Designing a nanobody against an Exiguobacterium DUF4258 protein

The site on this DUF4258 domain-containing protein from Exiguobacterium sets histidines and asparagines beside apolar side chains, across helices, strands and loops. A binder has to cover the greasy parts while compensating polar groups for the water they lose. Here the binder is a 125-residue nanobody. All structures and binding outcomes below come from computed models of the complex, not from measurements.

Target sequence: MKQSTIINRRKSALKRRISLINLTNDINFKRCIATNHAIVRFIERINPQACRITADHAIQHAFKNAEYVGRHVNEAGEPSRVYRNGALIMRLALHENVVITVFAK

Starting nanobody: QVQLQESGGGLVQPGGSLRLSCAASGFTSGPFAMGWFRQAPGKEREFVAASARYLGKTNYADSVKGRFTISTDNAKNTVYLQMNSLNSGDTAVYYCAASTNFFVELDDEEKYKYWGQGTQVTVSS

Computed backbone of the complex, before any changes:
Amino acid sequence: MKQSTIINRRKSALKRRISLINLTNDINFKRCIATNHAIVRFIERINPQACRITADHAIQHAFKNAEYVGRHVNEAGEPSRVYRNGALIMRLALHENVVITVFAK
Amino acid sequence: QVQLQESGGGLVQPGGSLRLSCAASGFTSGPFAMGWFRQAPGKEREFVAASARYLGKTNYADSVKGRFTISTDNAKNTVYLQMNSLNSGDTAVYYCAASTNFFVELDDEEKYKYWGQGTQVTVSS
């Protein structure tokens, strides 16, 4: 077995372990993934001076302390989950902790 | 259990300086906003300064602008208040306050759910 094959097997195993840890963290610590659209909306609606990394961290931070509000169905009949952290509203995909958009009330 | 621990209060002469610190513990991801309020004897508690993560924003009461500087160490969940050019009107109990909830009006006392016990600052000759 070539040494490059052994190294590639080790990298693959590490990648699987990192993916499993991230999934466990999402379930246990109320983690989310922010879409590009959500990041753009945060910058447009909340903090126009934020960079994308700052916007992503803000959405992650807000979701960890957010409360479930209910479901929202758009004009096309597509459902989403709604979470709130104070004035910040986050809409999520139905089956994944993926933040689709954000806005302030 | 959430705790805010203030330090740095004391007695100082007019024109002097003090630095207050407030360390927050027990928050899962740290507070969203931290700030300082103060209450002089016989007066209502008033806003002094606050900083919020991710808003790129600090806010100061008009009476302290240019003299006080708020700063944060987010890795330690700690907020500082550098108070310069102190005068007798700055004598008060200073309270650290924190919130995990997002809000924009940083001087809104009702948005801060967590409070320290206060630290006395006395400016006298």

Numbering is sequential along each chain and follows no antibody scheme. Mutations are always in the binder, and each round is compared with the baseline, the best design so far.

Round 1 makes Y54D+G56L in CDR2. Binder Y54 lies against the target's helical H57, A58 and H61, hydrogen-bonds to H61 and has a backbone hydrogen bond with N47, while binder G56 grazes target N47 and Q49. Predicted binding is far worse than the baseline's. No reliable pose emerges, plausibly because a short, charged aspartate cannot cover the helix as a ring does, though G56L may contribute.

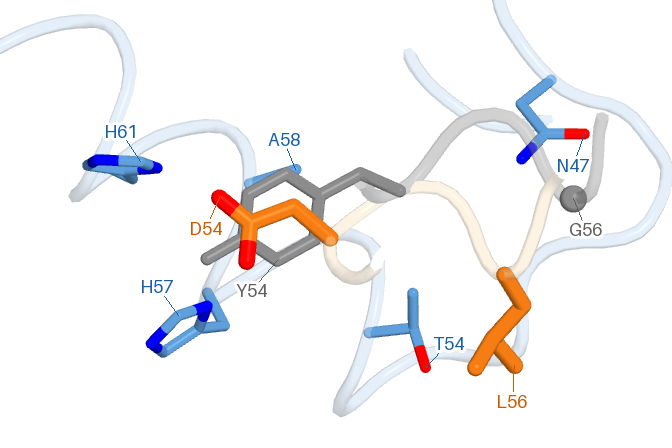
Y54D+G56L, with old side chains in gray, new ones in orange and target N47, T54, H57, A58 and H61 in blue. In every panel, a dashed line is a polar contact in that particular model; some don't hold up in repeat predictions, and the text doesn't count them.

Round 2 tries F32D+R53F+G56R+T100S across all three CDRs. Binder F32 and R53 brush target H61, G56 is at the edge of target N47 and Q49, and T100 has a backbone hydrogen bond with target N85. The mutant is predicted to be strongly affinity-reducing. The model cannot place it with confidence, so no contact singles out a cause.

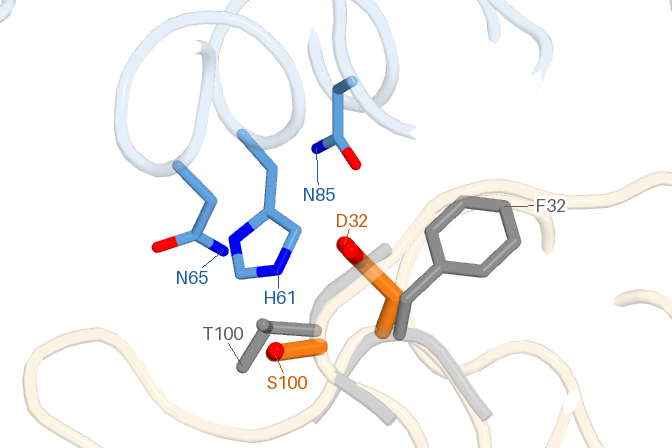
F32D and T100S with target H61, N65 and N85.

Round 3 makes A52G+V104L, in CDR2 and CDR3, where neither original residue holds a steady contact. With these applied, predicted binding is enhanced, and both enter the baseline. Binder L104 now rests on target A104, a strand residue, while G52 still has no steady partner. Leucine's longer apolar reach is a plausible explanation, but an effect of glycine on loop shape cannot be excluded.

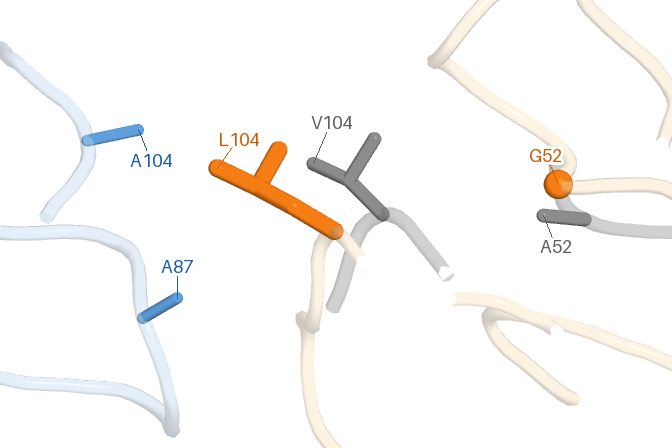
A52G+V104L with target A87 and A104.

Round 4 tests F32R+F102M. Binder F32 now lies on target H61 and A62. F102, in CDR3, sits against target I46, N85, A87 and L88, with backbone hydrogen bonds to N85 and A87. The computed consequence is greatly weakened binding, with no dependable pose. A charge may be costly beside the helix, and flexible methionine may fill the ring's space poorly.

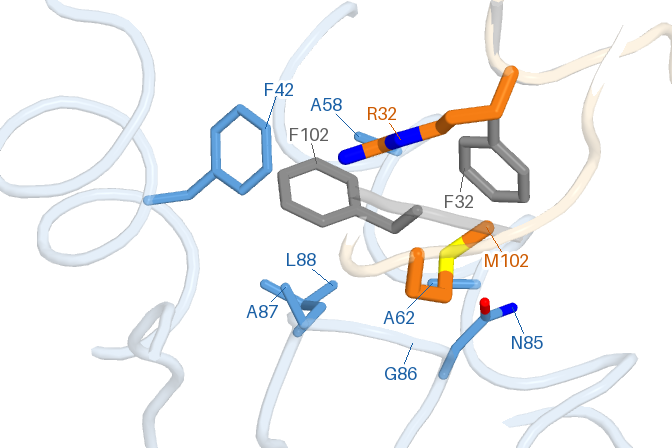
F32R+F102M laid onto the earlier pose, with target F42, A62, N85, A87 and L88.

Round 5 combines Y54N+G56H+N101T+F102Q. Binder Y54 covers the target helix around H61 and F102 the patch around target L88, while G56 and N101 skim target N47 and N85 respectively. The modelled effect is highly unfavorable for binding. No convincing complex forms, and trading two rings for polar amides probably sacrifices much of the buried apolar surface.

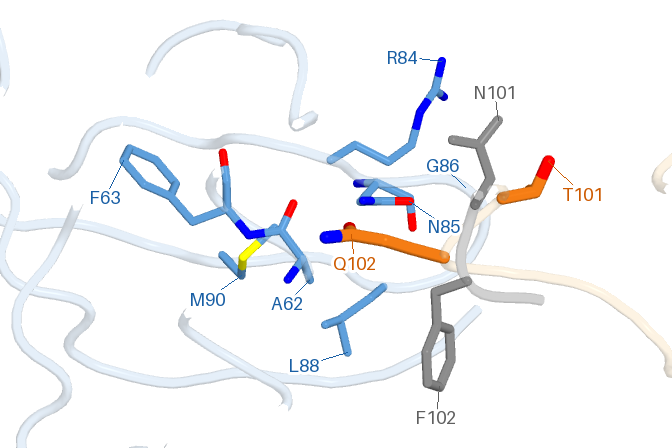
N101T and F102Q superimposed on the earlier pose, with target A62, N85, G86 and L88.

Round 6 makes S29Y+F32W in CDR1. Binder S29 meets target H61 through packing and a backbone hydrogen bond, and F32 touches target H61 and A62. Predicted binding comes out much weaker than for the baseline. The pose is uncertain, but both side chains grow, which suggests crowding against the helix.

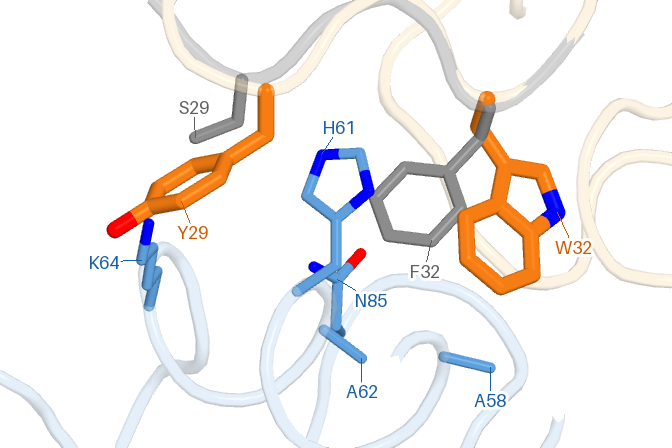
S29Y+F32W laid onto the earlier pose, with target A58, H61, A62 and K64.

Round 7 introduces F32L+L55I+D108P+E109R. Binder F32 rests on target H61 and A62, L55 grazes target I46 and N47, and the two CDR3 acids have no steady partner. Predicted binding is better than the baseline's, and all four mutations are carried forward.

L32 and I55 keep their predecessors' contacts, and P108 and R109 gain none. Elsewhere, binder R53 settles on target H61, while T100 gains packing with target N65 and regains its backbone hydrogen bond with N85. Binder F102 stops packing against target A87, and binder L104 loosens from target A104. A smaller apolar residue at 32 may let the loops reseat, but no single mutation can be credited.

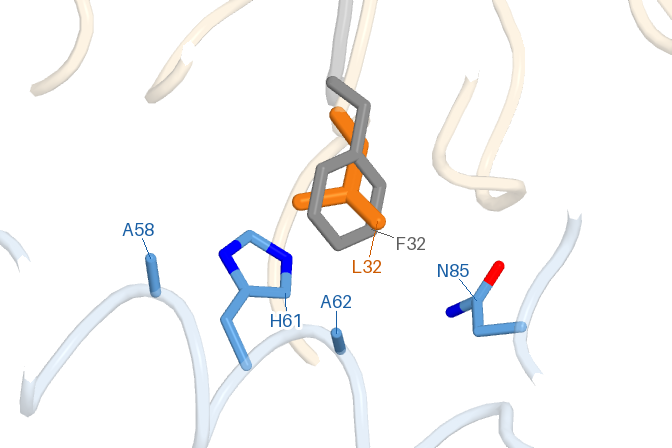
F32L with target A58, H61, A62 and N85.

Round 8 tries S29Y+R53F. Both original residues lean on target H61, and S29 also has a backbone hydrogen bond with it. The prediction classes this mutant as sharply affinity-reducing. As in round 6, a design carrying Y29 has no reliable pose, hinting that a ring is too bulky there, although losing R53 could also matter.

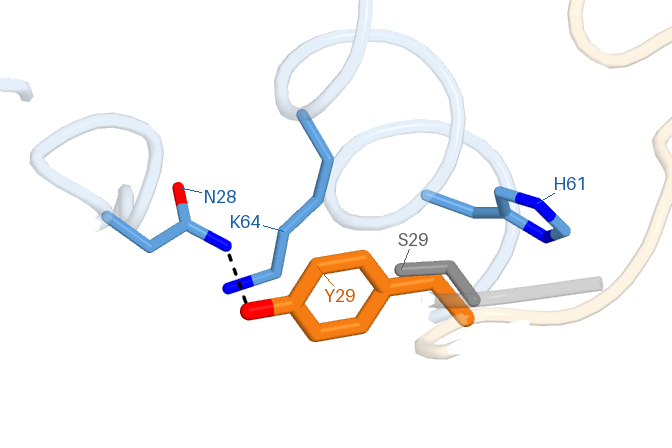
S29Y with target N28, H61 and K64.

Round 9 makes F103R+L104H in CDR3. Binder F103 lightly touches target A87, and binder L104 skims target I46, A87 and A104. With this pair applied, binding is expected to be greatly reduced. Binder H104 does pack against target I46 and A104, but R103 finds no steady partner and binder L32 loses target A62. Polar side chains may suit this apolar edge poorly even when they reach it.

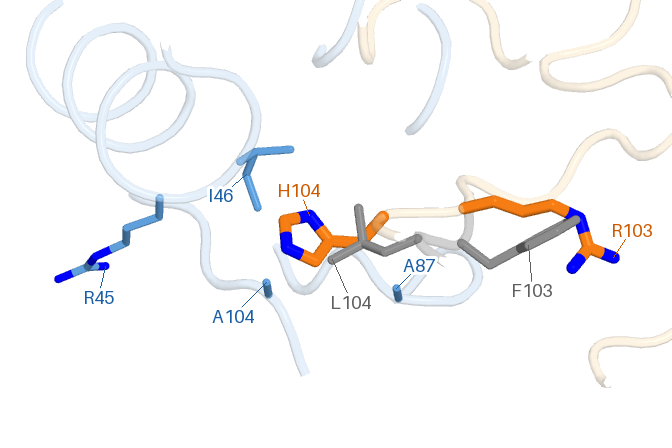
F103R+L104H with target R45, I46, A87 and A104.

Round 10 tests Y54P+F102I. Binder Y54 spans target H57, A58 and H61, and F102 now nestles among target F42, I46, N85 and L88. The predicted consequence is severely weakened binding, without a trustworthy pose. Proline lacks the hydroxyl and restricts the backbone, while branched isoleucine lacks a flat face, so either could spoil the fit.

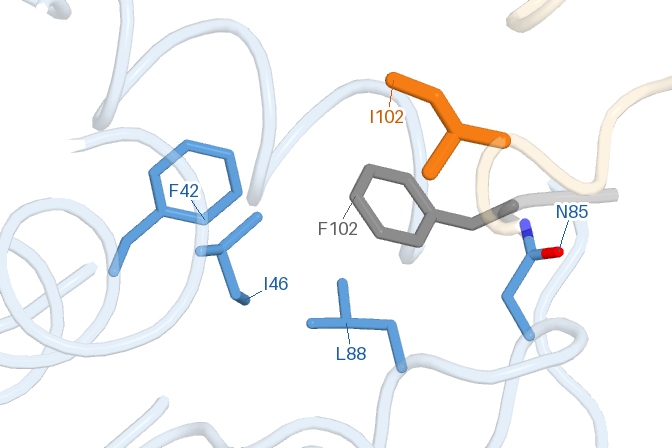
F102I superimposed on the earlier pose, with target F42, I46, N85 and L88.

Round 11 makes R53Y+G56N in CDR2, where R53 lies on target H61 and G56 just reaches target N47. The computed effect is unfavorable for binding. N56 gains a hydrogen bond to target Q49, but Y53 holds no steady contact. A peripheral hydrogen bond, competing with water, probably does not repay the lost packing on the histidine.

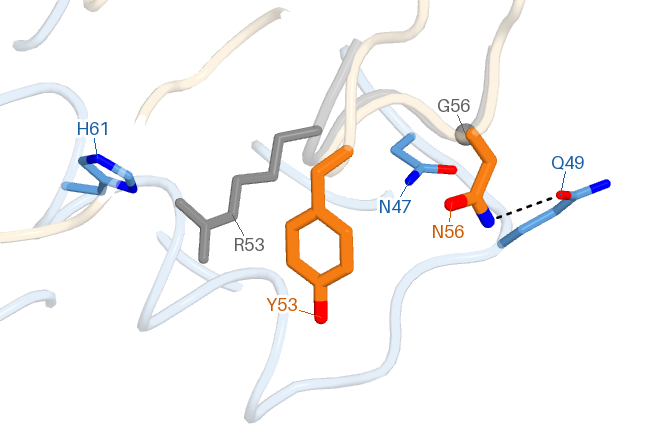
R53Y+G56N with target N47, Q49 and H61.

Round 12 tries N101G+F103Y, on either side of binder F102. N101 brushes target N85 and G86, and F103 brushes target A87. Modelled binding comes out stronger than for the baseline, and both mutations are kept. Y103 now lies against target G86, while G101 only grazes target N85. Having no side chain, the target glycine offers exposed backbone for a ring to cover. Flexibility at binder 101 may help the ring get there, but the two effects are not separated.

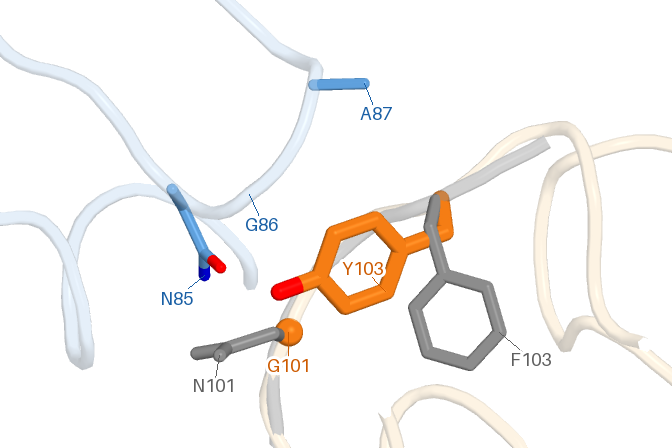
N101G+F103Y with target N85, G86 and A87.

Round 13 makes G30L+Y103R. Binder G30 has a backbone hydrogen bond with target H61, and Y103 covers target G86. Predicted binding is far worse than the baseline's, and the binder has no well-defined placement. Arginine at 103 again accompanies a loss, perhaps because it cannot replace the ring, and leucine may distort CDR1.

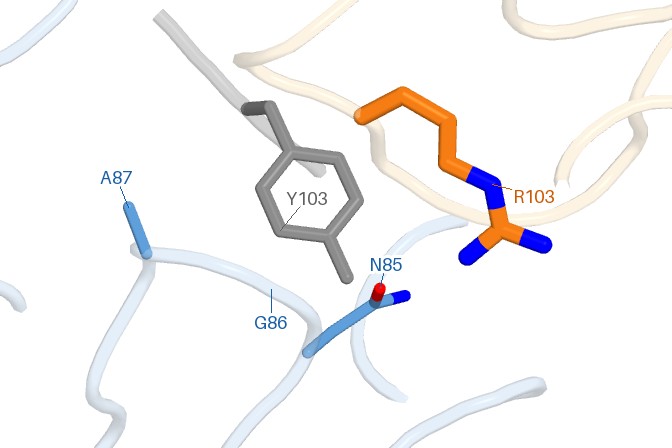
Y103R with target N85, G86 and A87.

Round 14 combines Y54L+G101T+F102Q+Y103L. Binder Y54 sits on the target helix, G101 skims target N85, F102 occupies the patch around target F42 and L88, and Y103 rests on target G86. The mutant is computed to be strongly affinity-reducing. No credible pose remains, and removing three contacting rings at once is the likely reason.

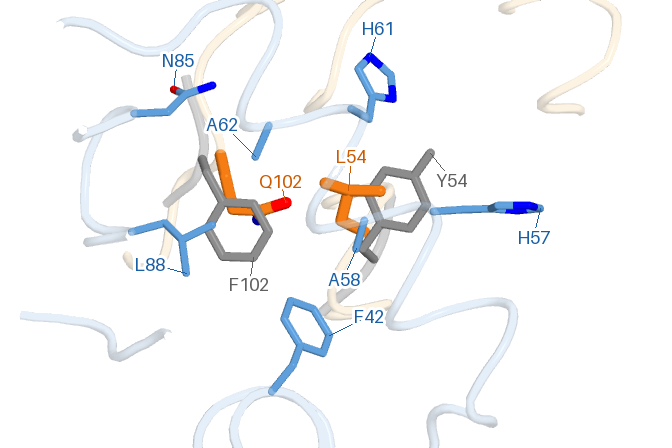
Y54L and F102Q laid onto the earlier pose, with target F42, H57, H61, N85 and L88.

Round 15 tests G30Q+L32S in CDR1. G30 has its backbone hydrogen bond with target H61, and L32 contacts target H61 and A62. With these applied, predicted binding is greatly reduced. Q30 keeps the bond, but S32 only grazes H61, and binder S29 and R53 lose their hold on that histidine. Binder T100 gains a backbone hydrogen bond with H61 and F102 reaches target A58, apparently without compensating. Serine may be too small and polar to support the packing around the helix.

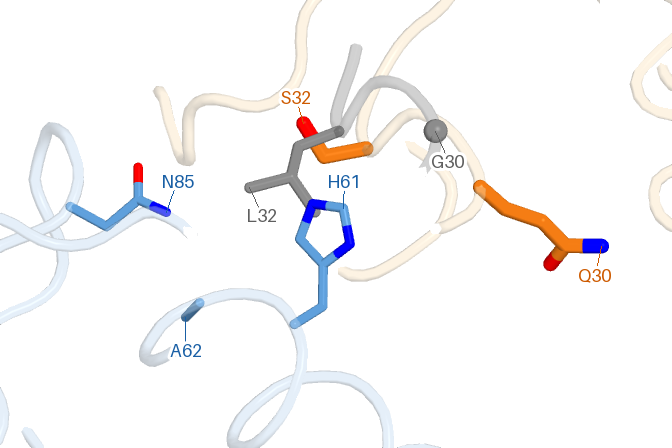
G30Q+L32S with target H61, A62 and N85.

Round 16 introduces R53Y+Y54L+I55T+F102L. Binder R53 and Y54 both press on target H61, I55 skims target I46 and N47, and F102 contacts target F42, I46, N85 and L88. The predicted effect is very unfavorable for binding, with no settled pose. Leucine keeps positions 54 and 102 apolar, so ring shape may matter beyond greasiness, though the other two mutations cloud that inference.

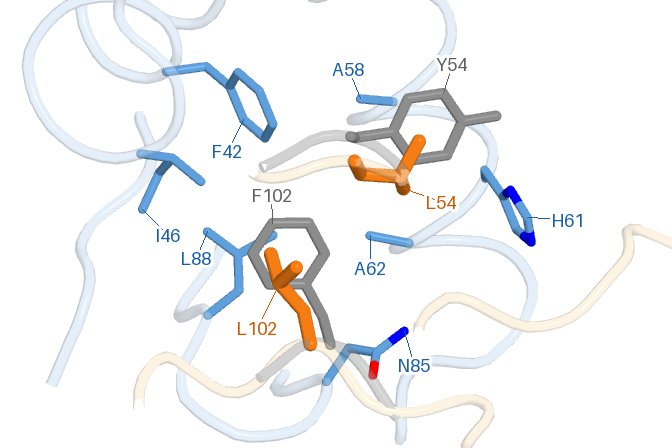
Y54L and F102L with target F42, I46, A58, H61 and L88.

Round 17 makes G30E+G56D. Binder G30 is linked to target H61 by a backbone hydrogen bond, and G56 lightly touches target N47. The modelled consequence is much weaker binding. No reliable complex is available to inspect, but acids are costly to strip of water, and both loops may depend on glycine's backbone freedom.

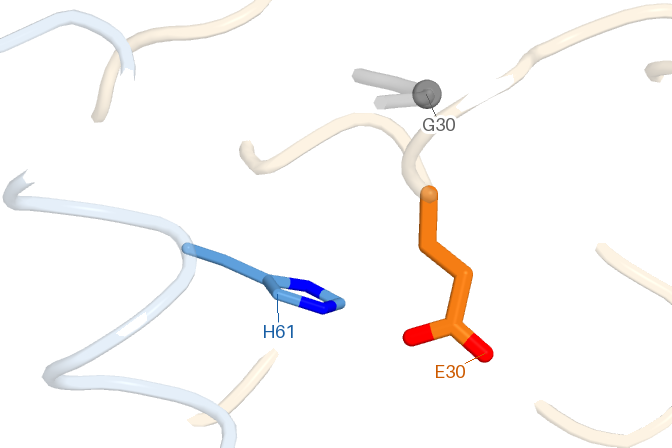
G30E with target H61.

Round 18 tries G56K+G101L, replacing glycines that graze target N47 and N85 respectively. Predicted binding comes out far weaker than for the baseline. K56 lies against target Q49, and L101 brushes target N85 and G86. These contacts do not explain the loss, although strain in the loops is a possibility.

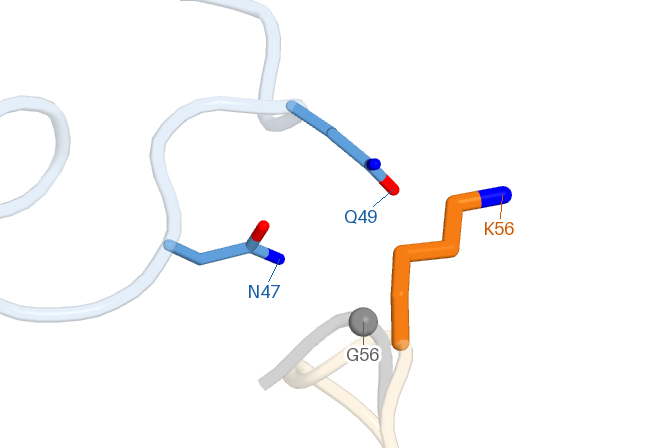
G56K with target N47 and Q49.

The best design overall is the one from round 12, carrying F32L+A52G+L55I+N101G+F103Y+V104L+D108P+E109R. It is predicted to bind far better than the starting nanobody, and its interface is modelled with confidence.

Final nanobody: QVQLQESGGGLVQPGGSLRLSCAASGFTSGPLAMGWFRQAPGKEREFVAASGRYIGKTNYADSVKGRFTISTDNAKNTVYLQMNSLNSGDTAVYYCAASTGFYLELDPREKYKYWGQGTQVTVSS

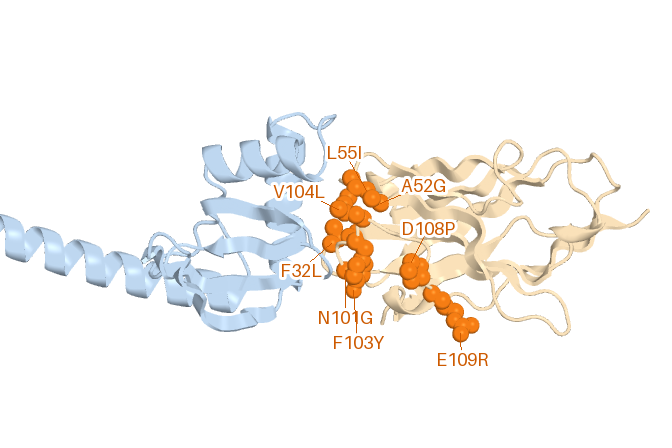
The final complex, with the target in pale blue, the binder in pale orange and side chains that differ from the start as orange spheres.

The predictions favor a binder built around two aromatic residues. Tyrosine at binder 54 covers target H57, A58 and H61, with hydrogen bonds to H61 and, through backbone, N47. Phenylalanine at binder 102 fits among target F42, I46, N85 and L88, with backbone hydrogen bonds to N85 and A87. Around target H61, the favored binder residues are a small serine at 29, glycine at 30, a medium-sized apolar leucine at 32 and arginine at 53. In CDR3, the models favor T100 against target N65 and N85, glycine at 101, tyrosine at 103 over target G86, and leucine at binder 104.

The predictions disfavor replacing either central ring, adding bulk in CDR1, putting polar or charged residues at binder 32 or arginine at 103, and giving side chains to the glycines at 30, 56 and 101. New contacts at the rim, such as those with target Q49, do not by themselves mean better predicted binding. Because every round changes several residues together, these preferences are inferences from combinations.